# Side-chain swaps in a minibinder against a YceI family protein

The starting design was a 74-residue minibinder modelled against a YceI family protein from a Deltaproteobacteria bacterium. Every structure and outcome here was predicted, and none was measured.

Target: MTRLGMGIALLLGFLVYGCGRSNYDLTQTTTVTSGDGPTFSLRLAGDDAGDFLSAKLRIESVQVTGGGAVLANAVQTPEVDLADIGRAHLLATFQAPAGVEDVEFLVGFAGGTLTTSKGSFTVDARCQTLRLTGKVSRITERKHAVIHLDVARSFVPGGAGLTLVPHFQLVY

Starting binder: MIELEYDTFRRRFRRDEVTAEDFLDFYREARRRFPDEPDPRGRLTYEMPDGGTATLYGFSSEEFAEAIYRQIFQ

The binder's fourth strand paired with a target strand, T53 and T55 making backbone hydrogen bonds with target R131 and T129. Binder Y46, M48, A54 and L56 lay against the target's V165 to F168 stretch, and the second helix reached target R153, V156, G158 and V165. Each mutant was built from, and compared with, the best design so far, called the incumbent.

## A to F at position 54, F to Y at position 64

Binder A54 rested on target P166 and F168, and F64 on G158. Predicted affinity fell far below the incumbent's. The mutant had no reliable placement on the target. A ring may have crowded the alanine's site, though the two swaps could not be separated.

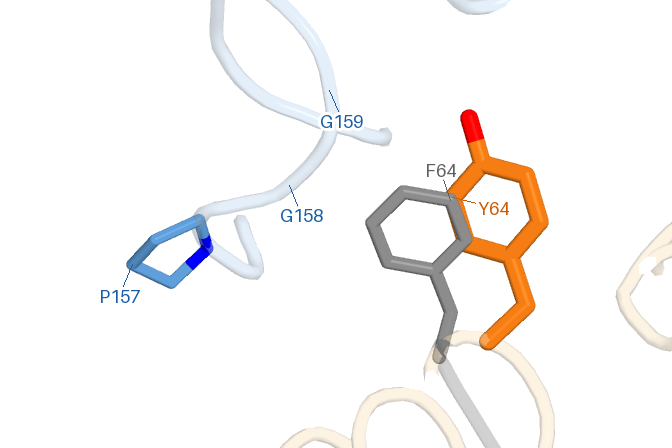
F to Y at position 64, overlaid on the earlier pose near target P157, G158 and G159, with the old side chain gray, the new orange and the target blue. Only one of the repeated predictions is pictured each time, with dashes for its possible hydrogen bonds; the discussion ignores those that don't recur across predictions.

## I to N at position 72

Binder I72, in the second helix, touched target V165. Predicted binding moved sharply downward, and no convincing complex emerged. A polar amide was probably a poor partner for valine's hydrocarbon surface.

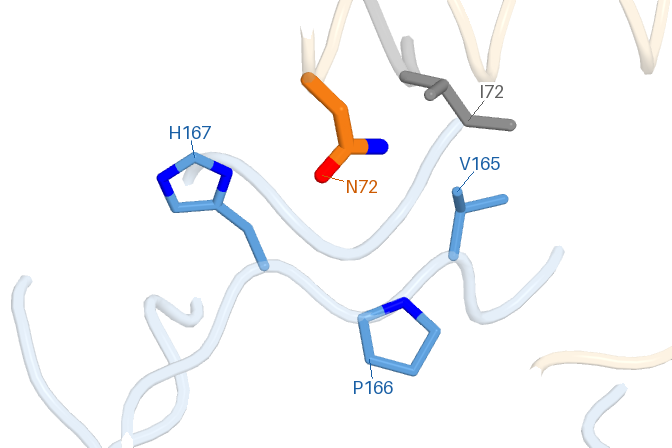
I to N at position 72, beside target V165, P166 and H167.

## M to A at position 48, Q to E at position 71

Binder M48 covered target H167 and F168, while Q71 hydrogen-bonded to R153's backbone and touched V156 and V165. With these swaps, predicted affinity was lost and the docking became uncertain. Either could have mattered: alanine offers less packing surface, and glutamate cannot donate to a backbone carbonyl as glutamine can.

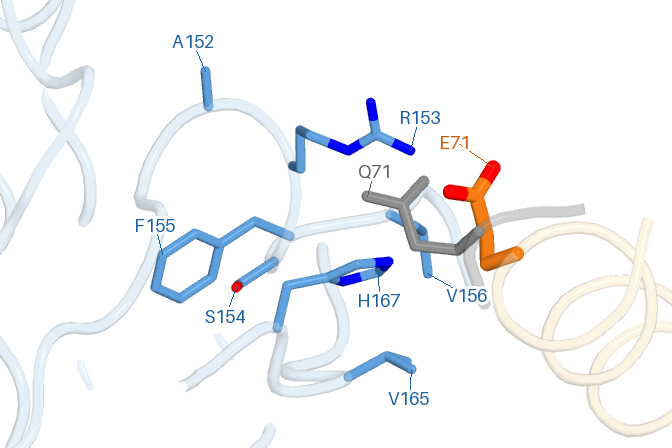
Q to E at position 71, among target R153, V156, V165 and H167.

## T to E at position 53, L to S at position 56

Binder T53 paired with target R131, and L56 leaned on Q128 and V165. In silico, affinity declined relative to the incumbent, with no dependable pose. Serine may have left a gap, or glutamate may have suited the strand less than threonine did.

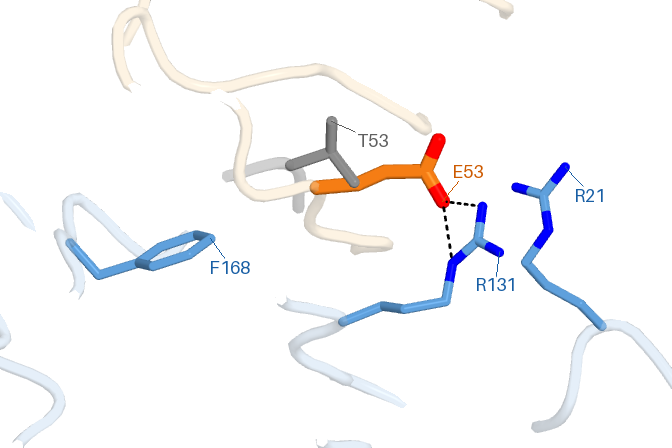
T to E at position 53, near target R21, R131 and F168.

## L to N at position 56

Here binder L56, against target Q128 and V165, changed alone. The prediction was a decline from the incumbent, and the binding mode was unresolved. Since asparagine is close to leucine in size, lost hydrophobic character was the likely cause.

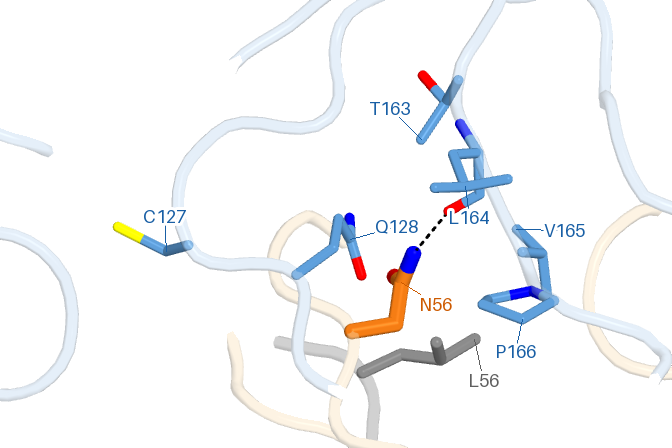
L to N at position 56, near target Q128, V165 and P166.

## M to F at position 48, A to Q at position 67

Binder M48 lay on target H167 and F168, and helix residue A67 only grazed V156. Modelled binding headed steeply downward, leaving no trustworthy arrangement. A rigid ring may not have fitted where flexible methionine did, but the glutamine could also have been responsible.

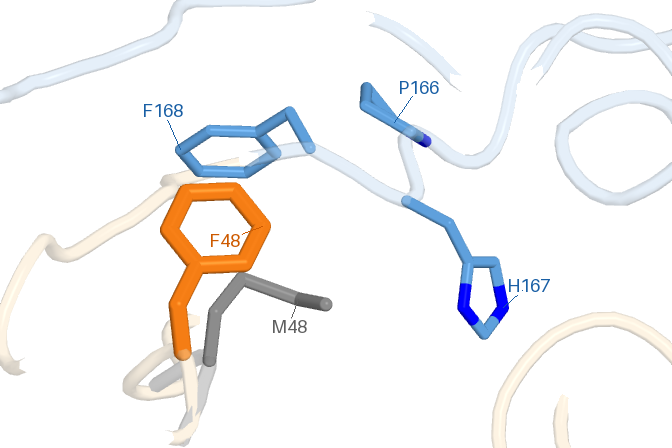
M to F at position 48, overlaid on the earlier pose beside target P166, H167 and F168.

## G to Y at position 42, F to Q at position 64

Binder G42 sat in a loop without lasting target contact, and F64 rested on target G158. As a result of the pair, predicted affinity was gained, and this mutant became the incumbent. Q64 hydrogen-bonded to target T163, and binder Q71 now also packed against R153. Y42 stayed clear of the target, so the new polar contact was the more plausible explanation, although it was not isolated.

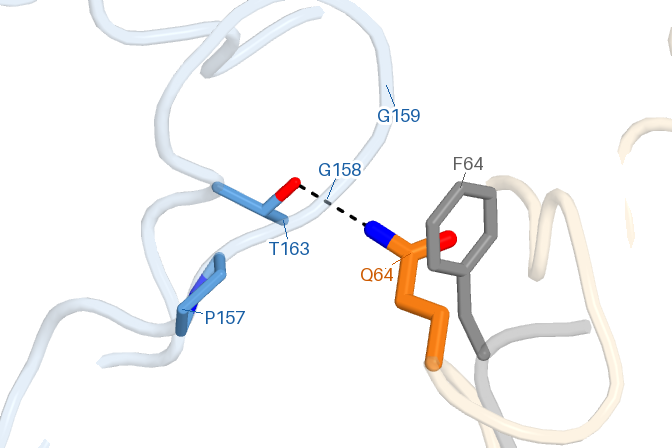
F to Q at position 64, near target P157, G158, G159 and T163.

## D to I at position 7, T to L at position 53, Y to W at position 57

Binder D7 had no regular target partner, T53 paired with target R131, and Y57 touched C127. Computed affinity dropped far below the incumbent's. Without a credible complex, the cause stayed open, though two bulkier residues on the pairing strand might have disturbed its fit.

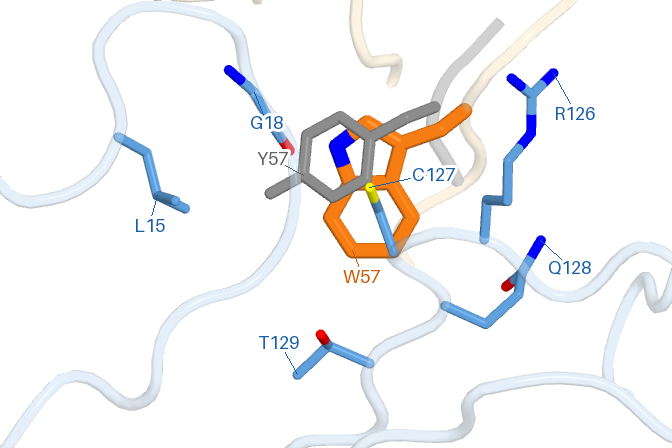
Y to W at position 57, overlaid on the earlier pose near target R126, C127 and Q128.

## Y to E at position 46, S to N at position 60

Binder Y46 packed against target V165 and hydrogen-bonded to P166's backbone, whereas loop residue S60 merely brushed G159. The forecast was a large decline in affinity, with no settled pose. Glutamate, lacking both the ring and its hydroxyl donor, seemed the likelier culprit.

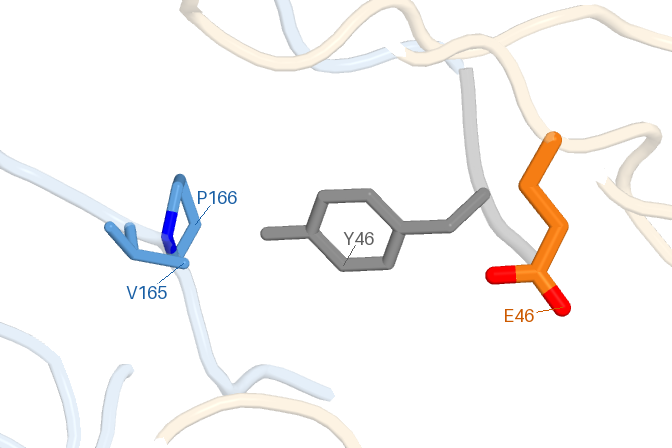
Y to E at position 46, overlaid on the earlier pose beside target V165 and P166.

## A to P at position 54

Binder A54 sat mid-strand against target P166 and F168. Expected binding went sharply downward, and the mutant could not be placed reliably. Proline lacks a backbone NH and fits strands poorly, so it probably distorted the segment that paired with the target.

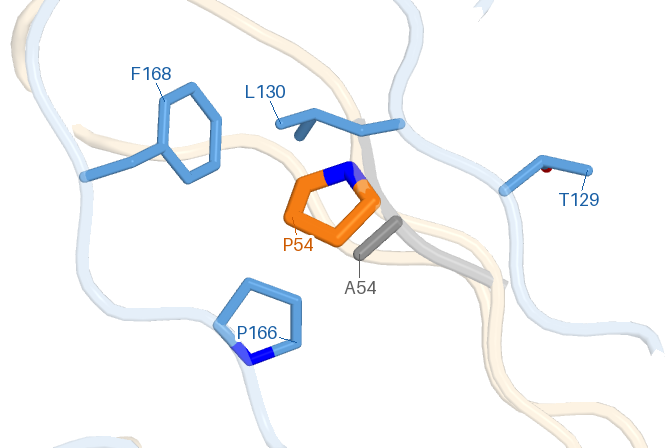
A to P at position 54, among target T129, L130, P166 and F168.

## Y to W at position 46, M to F at position 48, A to I at position 54

Together, binder Y46, M48 and A54 covered target V165 through F168. With all three swapped, much predicted affinity was lost and no clear docking remained. Each replacement was hydrophobic but bulkier, which suggested overcrowding without singling out a position.

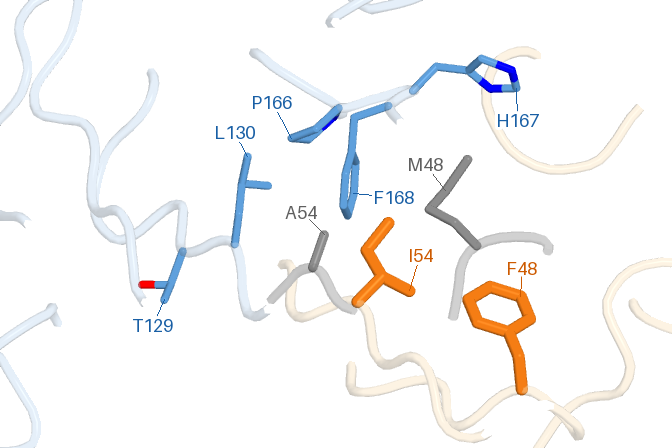
A to I at position 54 and M to F at position 48, overlaid on the earlier pose near target P166, H167 and F168.

## A to L at position 54, L to N at position 56

Binder A54 touched target P166 and F168, and L56 touched Q128 and V165. In silico, affinity declined greatly and the pose was uncertain. N56 alone had cost less in an earlier incumbent, hinting that leucine at 54 added a penalty of its own.

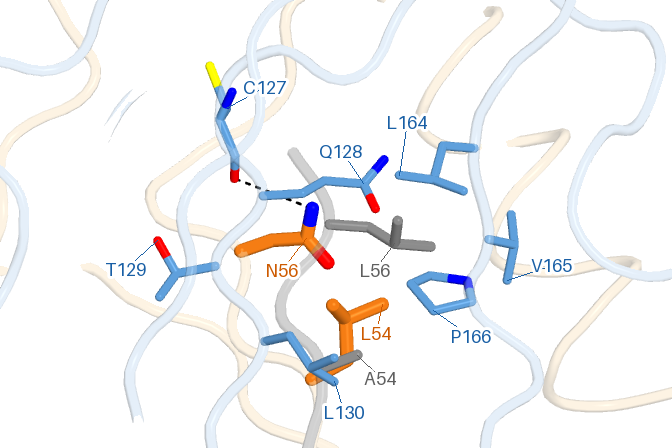
L to N at position 56 and A to L at position 54, near target Q128, L130, V165 and P166.

## Q to N at position 71

Binder Q71 hydrogen-bonded to target R153's backbone and packed against R153, V156 and V165. The prediction was an improvement in affinity, making this the new incumbent. N71 gave up the packing on R153 but kept the other contacts, and hydrogen-bonded to target H167 through both backbone and side chain. The shorter amide apparently sat better between its partners.

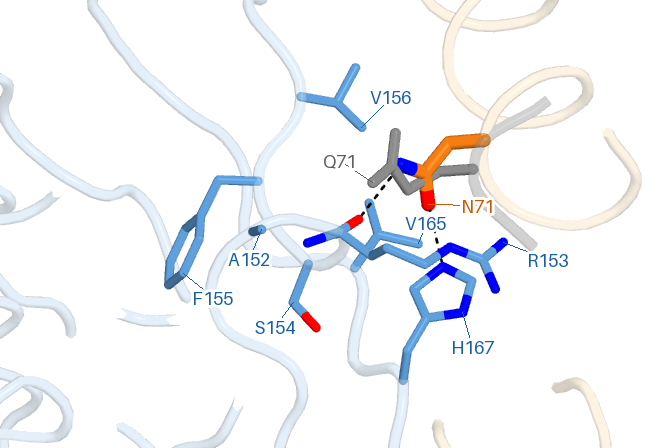
Q to N at position 71, among target R153, V156, V165 and H167.

## Y to G at position 42, G to N at position 52, Y to K at position 57

Binder Y42 made no persistent target contact, G52 skimmed target R131 and F168, and Y57 rested on C127. Predicted binding moved upward, and all three swaps were carried forward. N52 packed against target L132 and F168 and hydrogen-bonded to T133's backbone. K57 formed a salt bridge with D124, despite the nearby positive charge of R126. The restored G42 stayed off the target. New contacts at either end of the strand probably helped, in unknown shares.

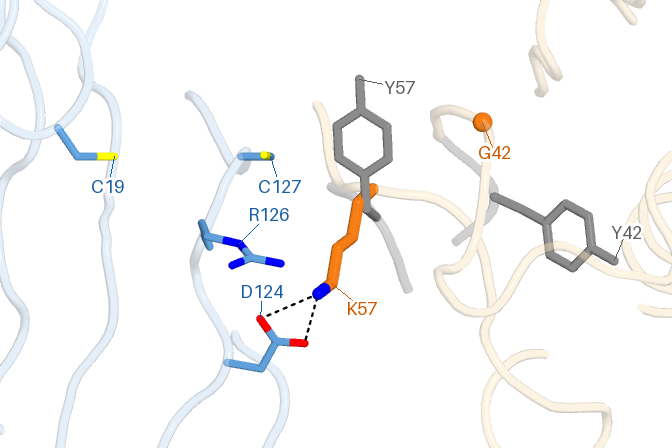
Y to K at position 57 and Y to G at position 42, with target C19, D124, R126 and C127.

## A to G at position 54, L to M at position 56, A to G at position 67

Binder A54 met target P166 and F168, L56 met Q128, V165 and P166, and A67 grazed V156 and P157. These swaps cost a great deal of predicted affinity. G54 only brushed T129, L130 and F168, M56 lost P166, and G67 barely reached V156. Thinner packing around P166 may have combined with glycine's tendency to loosen strands and helices.

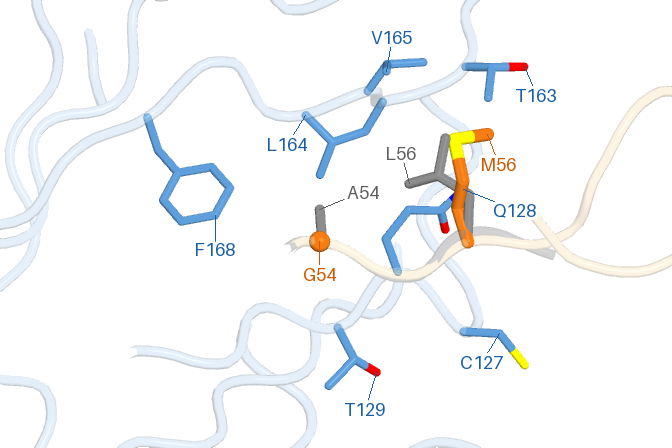
L to M at position 56 and A to G at position 54, near target Q128, T129, V165 and F168.

## L to I at position 56, A to I at position 67

Binder L56 lay against target Q128, V165 and P166, while A67 lightly touched V156 and P157. Computed affinity was on par with the incumbent, which stayed in place. I56 kept leucine's partners, and I67 packed against V156. Binder R41 gained a salt bridge to target D124 and K57 no longer sat close to R126, but binder I68 lost V165. The gains and losses may have cancelled.

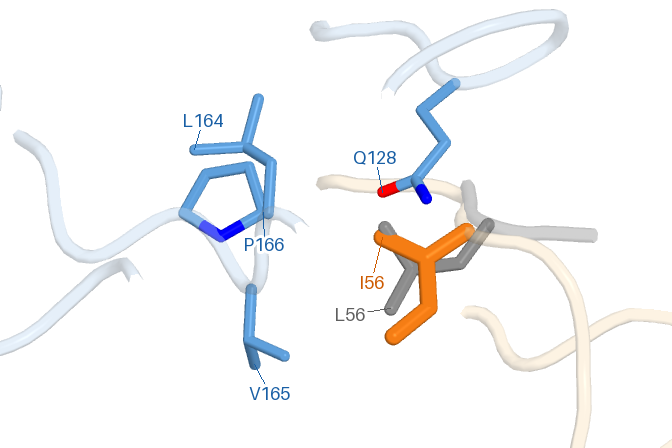
L to I at position 56, beside target Q128, L164, V165 and P166.

## The resulting design

The best design carried G to N at position 52, Y to K at position 57, F to Q at position 64 and Q to N at position 71. Its interface was modelled with confidence, and it was predicted to bind far better than the start.

Final binder: MIELEYDTFRRRFRRDEVTAEDFLDFYREARRRFPDEPDPRGRLTYEMPDGNTATLKGFSSEEQAEAIYRNIFQ

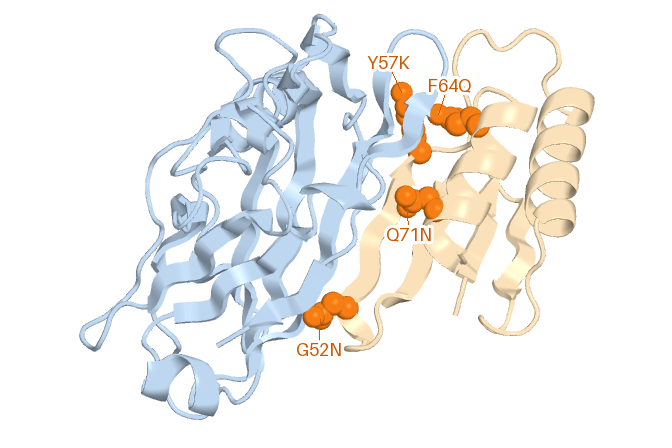
The whole final complex, with the target pale blue, the binder pale orange and side chains that differ from the start as orange spheres.

## What this target wants from a binder

The predictions favored an intact strand pairing, through binder T53 and T55, beside a snug hydrophobic patch over target V165 to F168. That patch used Y46, flexible M48, small A54, leucine or perhaps isoleucine at 56, and I68 and I72 from the helix.

Around it, they favored polar side chains with specific target partners: N71 for R153 and H167, N52 for T133, Q64 for T163 and K57 for D124, with binder D50 holding L170's backbone. Of these, only N71 was tested alone.

The clearest things to avoid were proline at 54 and asparagine at 56 or 72. Every mutant that otherwise altered 54, or replaced Y46, M48 or T53, was also predicted to bind less well, though always with other swaps present.